The binder, a nanobody, covered a patch of a bacterial HIT domain-containing protein where loops meet short helical stretches, offering hydrophobic side chains, exposed backbone and scattered charges. All structures and binding effects here were computed, not measured, and may be mistaken.

Target: MSYDVNNIFARILRQEIPCNKVFEDDKVLAFHDVHPKAPIHILIIPKGAYINFHDFHQHAEPETIIHLYKKVADIAEQFNLQQSGYRLITNCGVDGGQEVPHYHIHLVGGDKLGTAVGK

Starting nanobody, numbered sequentially rather than by an antibody scheme: QVQLVESGGGLVQAGGSLRLSCAASGRTERVVTFGWFRQAPGKERESVAAIYTGSDTTHYADSVKGRFTISRDNSKNTVYLQMNSLKPEDTAVYYCAASNLVGSYGVSSFAYWGQGTQVTVSS

Folding the sequences together gives this model.
């Protein structure tokens, strides 16, 4: 499957659609979800054209992979989630419920979260 | 690895036109952005134009809007810069560049660079 350059996160990265930015550097963008499922719901994405977790893990440089996950931790600390707790979610493919074909991690917290799957 | 080779530079009188070409080869399947940059003597390298491979959406520096056109031939992995109404201040070494990063036009966002081709516009 090829990367769709017209997906909504690609449009956000090109600044064609605004976002409520949390963090940005030359490899990573993080922003608030417009339909949050918890008081803190942040999307963290690499800027490279990767479709999902599998695509990212197989094709990104090791240094880029390390950088992304260090930034996830930094952002969680910025929002004081290290004490109260948080959940990291990435959906892959149809059964995983992936809706945007650009690799992203949901950082979710700020309240008690329900069960990981279902109800 | 992506290799980029520019051609088409030269000497031209003010008001004239040139067309630059950039041939991309190697592992180009993950390239999503091509760009043209230029560097005049004593100045920093600056973005001129960029094009996305999927949509062919383009971006131009204010100084070249309406005069320069970036385009590509998808079947041959070739990117072009048509330069019209050239001015002496357009004199620079022009570089082709490629990236797998979405949404960035600055020098730091491009990982692959050509050797450059000289454009000289005489007054």
């Amino acid at each position: 499957m090829s990367y769709d350059v017209n997906n909504i996160f690609a449009r956000i990265l090109r600044q064609e659609i605004p976002c409520n930015k949390v963090f940005e550097d030359d490899k990573v963008l993080a922003f608030h979800d417009v339909h949050p499922k918890a008081p803190i719901h942040i999307l963290i994405i690499p800027k490279g054209a990767y479709i999902n977790f599998h695509d990212f893990h197989q094709h990104a440089e090791p240094e880029t992979i390390i950088h992304l996950y260090k930034k996830v931790a930094d952002i969680a600390e910025q929002f004081n989630l290290q004490q109260s707790g948080y959940r990291l979610i990435t959906n892959c493919g149809v059964d995983g419920g992936q809706e945007v074909p650009h690799y992203h991690i949901h950082l979710v917290g700020g309240d008690k979260l329900g069960t990981a799957v279902g109800k | 690895q992506v290799q980029l080779v520019e051609s088409g530079g030269g000497l031209v009188q003010a008001g004239g036109s040139l067309r630059l070409s950039c041939a991309a080869s190697g592992r180009t399947e993950r390239v999503v952005t091509f760009g043209w940059f230029r560097q005049a003597p004593g100045k920093e390298r600056e973005s001129v134009a960029a094009i996305y491979t999927g949509s062919d959406t383009t971006h131009y520096a204010d100084s070249v809007k309406g005069r320069f056109t970036i385009s590509r031939d998808n079947s041959k992995n070739t990117v072009y810069l048509q330069m019209n109404s050239l001015k002496p201040e357009d004199t620079a070494v022009y570089y082709c560049a490629a990236s797998n990063l979405v949404g960035s036009y600055g020098v730091s966002s491009f990982a692959y660079w050509g050797q450059g081709t000289q454009v000289t516009v005489s007054s």

The first design made S104D in CDR3, where serine grazed the target's Lys47. With it in place, the binder was predicted to bind worse. No reliable pose emerged, so the contacts cannot explain why an acid near a lysine did not help.

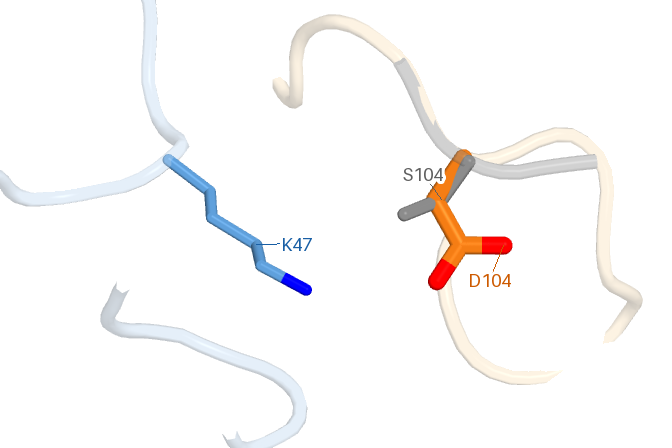
S104D beside the target's Lys47, with the old side chain gray, the new one orange and target residues blue. Here and below, any dashes link polar atoms that lie close in one sampled model; a bond that most other predictions lack is treated as absent in the text.

L101N replaced a CDR3 leucine that rested against the target's Lys47. Predicted affinity improved, and this design became the current lead. Asparagine kept the same contact, leaving the gain unexplained.

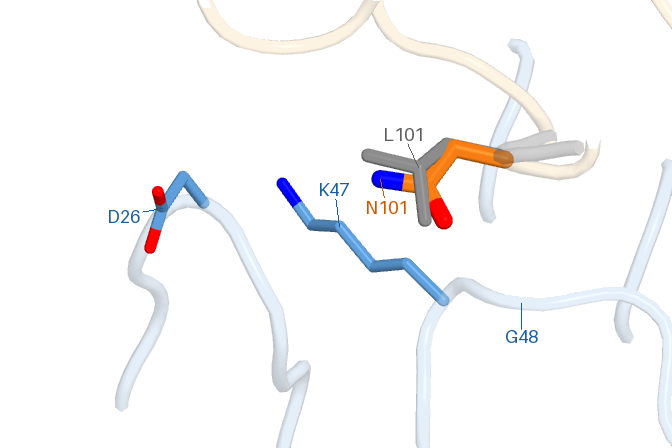
L101N with the target's Asp26, Lys47 and Gly48.

G103Y put a ring on a CDR3 glycine that lightly touched the target's Leu13 and Arg14. This design was predicted to underperform the current lead by far, and had no dependable pose. The loop may lack room there, or need glycine's backbone freedom.

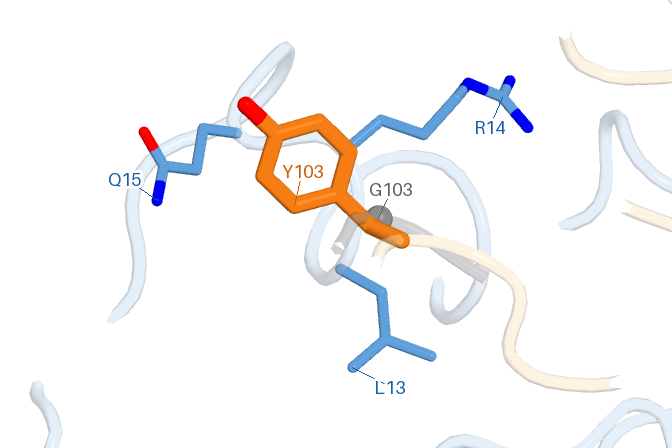
G103Y near the target's Leu13, Arg14 and Gln15.

The next design combined R30L, S55H, T57R and Y105E. CDR1's Arg30 had formed a salt bridge with the target's Asp55, hydrogen-bonded to the Ala49 backbone and leaned on Tyr50 and His59. In CDR2, Ser55 skimmed the target's Val5, Asn6 and Arg14, and Thr57 hydrogen-bonded to Glu16; CDR3's Tyr105 had no lasting contact. Carrying all four, the binder was expected to bind far worse and could not be placed reliably. Losing arginine's polar bonds is a plausible cause, though no mutation was isolated.

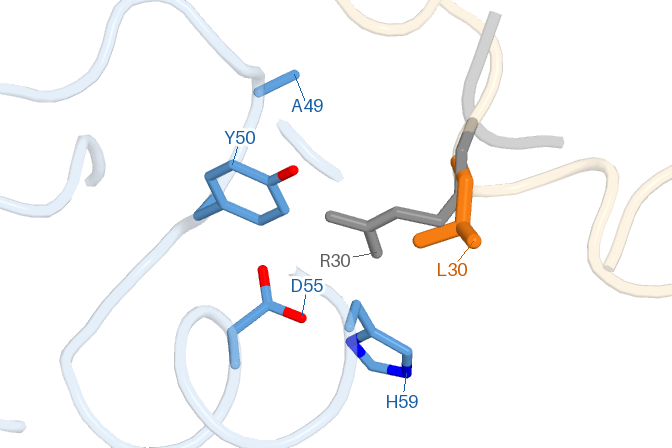
R30L with the target's Ala49, Tyr50, Asp55 and His59.

G103S tried a small side chain at the glycine beside the target's Leu13 and Arg14. Predicted binding was lower. Serine lay against the target's Lys47 instead, suggesting that even a modest addition disturbs the loop's fit.

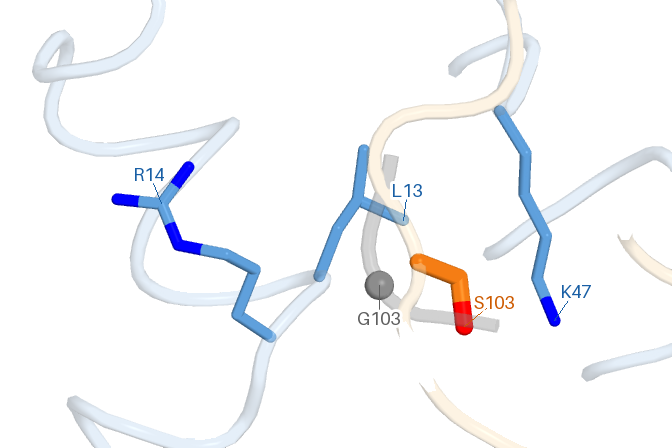
G103S among the target's Leu13, Arg14 and Lys47.

Y52D and T57N changed CDR2, where tyrosine lay against the target's Arg14 and threonine hydrogen-bonded to Glu16. With both in place, the binder was predicted to bind better and became the current lead. The new residues kept those contacts, while the binder's Arg30 gained a hydrogen bond to His59 and its Val32 lost contact with Ala49. Aspartate may complement Arg14's positive charge despite the nearby acidic Glu16, but neither mutation was tested alone.

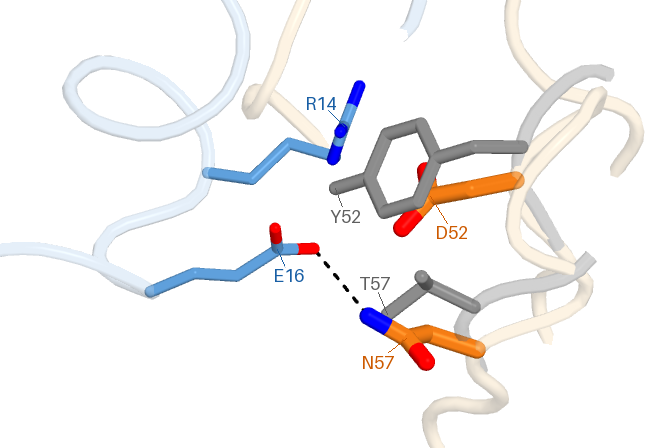
Y52D and T57N facing the target's Arg14 and Glu16.

T53W and G54V enlarged two CDR2 residues that brushed the target's Val5. Predicted affinity diminished. Valine settled against Val5 and the binder's Asn101 gained a hydrogen bond to the target's Asp26 backbone, but tryptophan found no stable partner. The added bulk may have strained the turn.

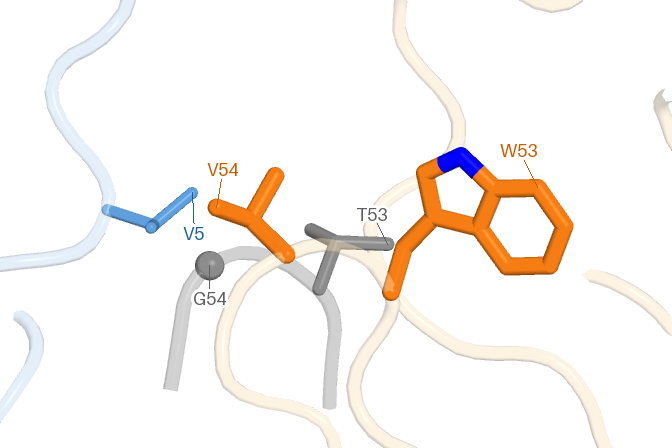
G54V and T53W near the target's Val5.

S55G came with G103L. The serine had sat at the edge of the target's Asn6, Arg14 and Glu16, and the glycine beside Leu13 and Arg14. The pair was predicted to fall far short of the current lead and gave no trustworthy pose. Earlier results at position 103 made leucine the likelier cause.

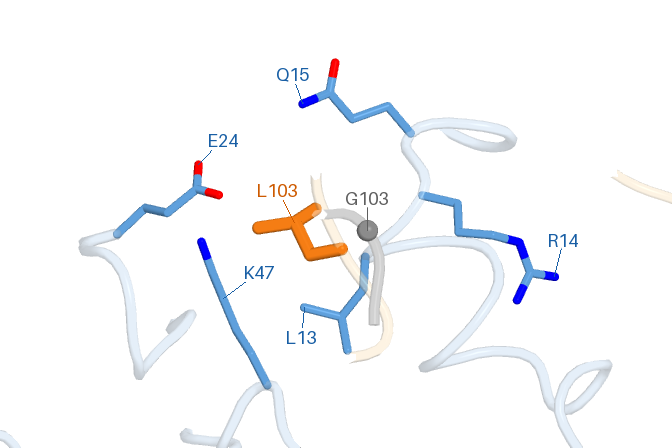
G103L with the target's Leu13, Arg14, Gln15, Glu24 and Lys47.

N101L restored the original leucine, replacing an asparagine that by now only grazed the target's Asp26, Lys47 and Gly48. Carrying it, the binder was expected to bind better, and it became the current lead. Leucine again rested on Lys47, probably along its aliphatic stem. Since the opposite swap had also been favored, the preference may depend on the altered CDR2, or may not be robust.

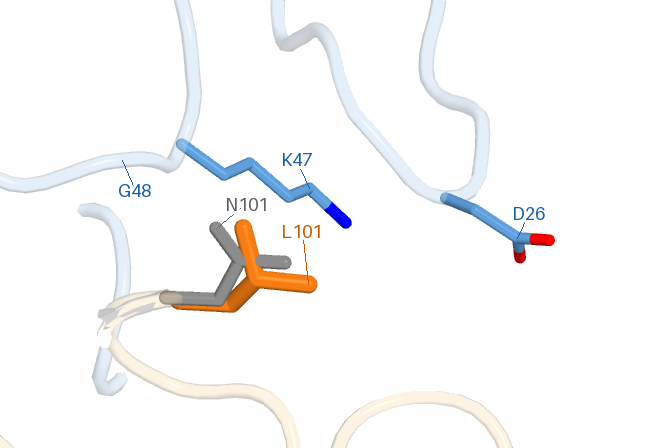
N101L beside the target's Asp26, Lys47 and Gly48.

T33V in CDR1 and V107P in CDR3 changed residues with no persistent target contact. Predicted binding held about steady, and the current lead stayed. Neither new residue engaged the target, consistent with positions outside the interface.

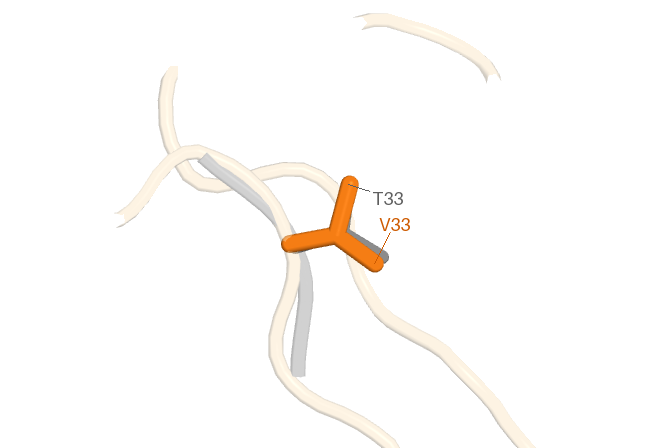
T33V, with no target residue close enough to draw.

R30N and V102G came together. Arg30 had bonded to the target's Ala49, Asp55 and His59, while CDR3's Val102 nestled against Tyr3, Ala10 and Leu13 and paired its backbone with that of Lys47. With both mutations, the binder was predicted to bind far worse, with no credible pose. Asparagine lacks arginine's reach and charge, and glycine leaves the hydrophobic patch bare; either could be responsible.

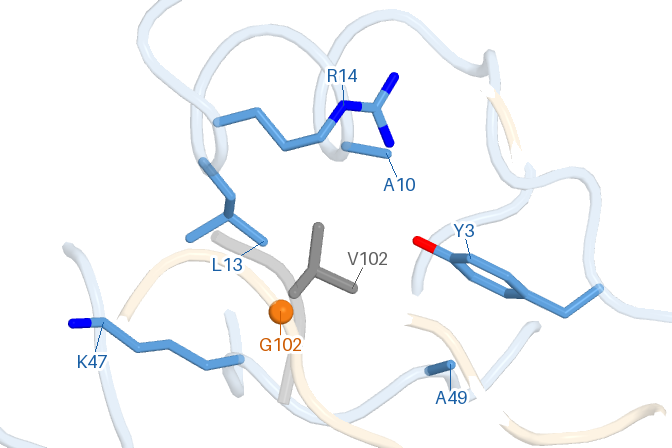
V102G, laid onto the earlier design's pose, with the target's Tyr3, Ala10, Leu13, Arg14, Lys47 and Ala49.

V102F enlarged that same valine against the target's Tyr3, Ala10 and Leu13. Predicted affinity was roughly retained, and the mutation was not kept. Phenylalanine preserved valine's contacts and also reached the target's Arg14, Gly48, Ala49 and His102. The binder's Arg30 picked up Tyr50, but its Asn100 lost a backbone hydrogen bond to Ala49, perhaps offsetting the wider contact.

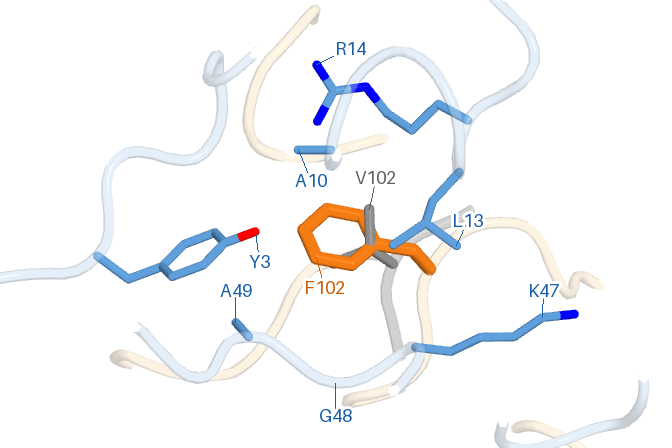
V102F among the target's Tyr3, Ala10, Leu13, Arg14, Lys47, Gly48 and Ala49.

G103D placed an acid at the glycine bordering the target's Leu13 and Arg14. The design was predicted to trail the current lead by a wide margin and had no reliable pose. Any attraction to Arg14 apparently could not make up for losing glycine's small size or flexibility.

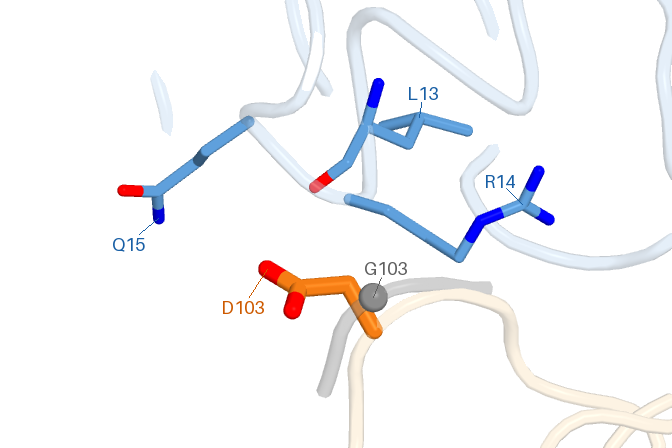
G103D near the target's Leu13, Arg14 and Gln15.

Another design combined E29S and T33V in CDR1, S55G in CDR2 and A111D in CDR3. Of the old residues, only Ser55 had a steady contact, by then a hydrogen bond to the target's Glu16. Carrying these, the binder was expected to bind better and became the current lead. Gly55 merely brushed the target's Asn6 and the others stayed out of contact, so the interface does not explain the gain. The result did strengthen the case against G103L in its earlier pairing with S55G.

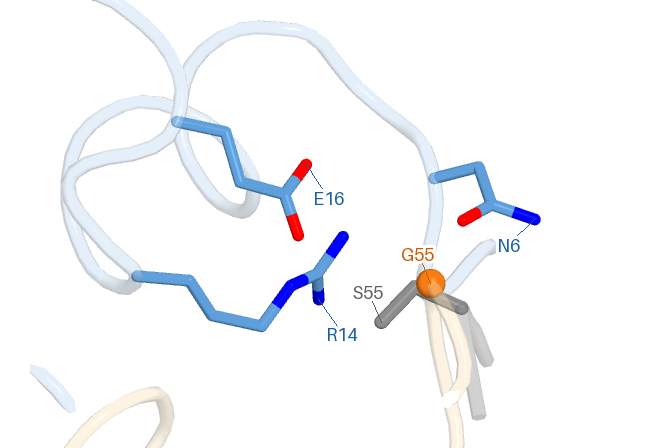
S55G with the target's Asn6, Arg14 and Glu16.

R30K, G54P, N100L and G103D were tried together. Arg30 had held the target's Ala49, Asp55 and His59, and Asn100 had hydrogen-bonded to the Ala49 backbone and Tyr50. Gly54 skirted Val5, Asn6, Arg14 and Glu16, and Gly103 bordered Leu13 and Arg14. Predicted binding was far lower, with no dependable pose. G103D had been damaging alone, so little can be concluded about the other three.

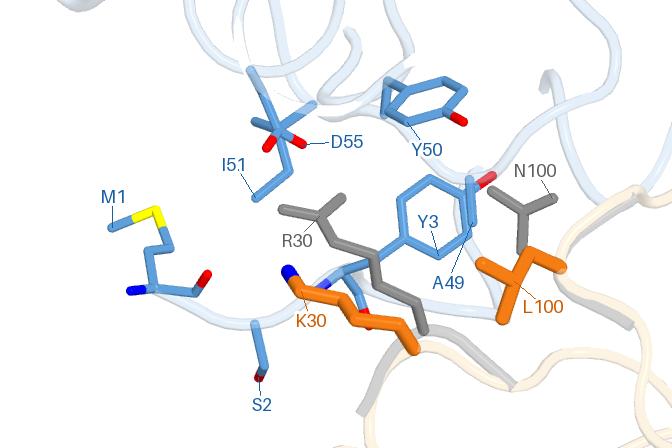
R30K and N100L, laid onto the earlier design's pose, with target residues including Tyr3, Ala49, Tyr50 and Asp55.

The best design overall carried E29S, T33V, Y52D, S55G, T57N and A111D. It was predicted to bind far better than the starting nanobody, with a confidently modelled interface.

Final sequence: QVQLVESGGGLVQAGGSLRLSCAASGRTSRVVVFGWFRQAPGKERESVAAIDTGGDNTHYADSVKGRFTISRDNSKNTVYLQMNSLKPEDTAVYYCAASNLVGSYGVSSFDYWGQGTQVTVSS

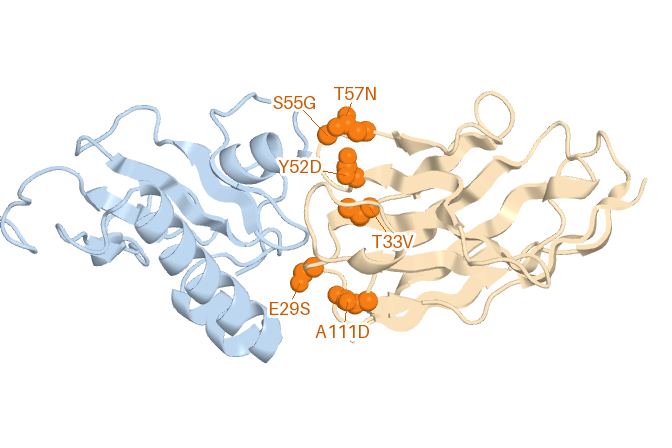
The final complex, with the target pale blue, the binder pale orange and side chains that differ from the start as orange spheres.

On this target, the predictions favor a hydrophobic residue at binder position 102, valine or equally phenylalanine, covering the target's Tyr3, Ala10 and Leu13 while its backbone pairs with Lys47. Glycine is favored at 103, where every replacement tried fared worse. Asn100 supplies hydrogen bonds to the target's Ala49 and Tyr50, and Leu101 suits Lys47 in the final context, though asparagine was preferred earlier. Arg30 appears worth keeping for its reach to the target's Ala49, Asp55 and His59, although it was never changed alone. In CDR2, the favored pair is Asp52 against the target's Arg14 and Asn57 bonded to Glu16. The predictions argue against an acid at binder position 104, added bulk at 53 and 54 together, and assuming that more contacts mean tighter binding.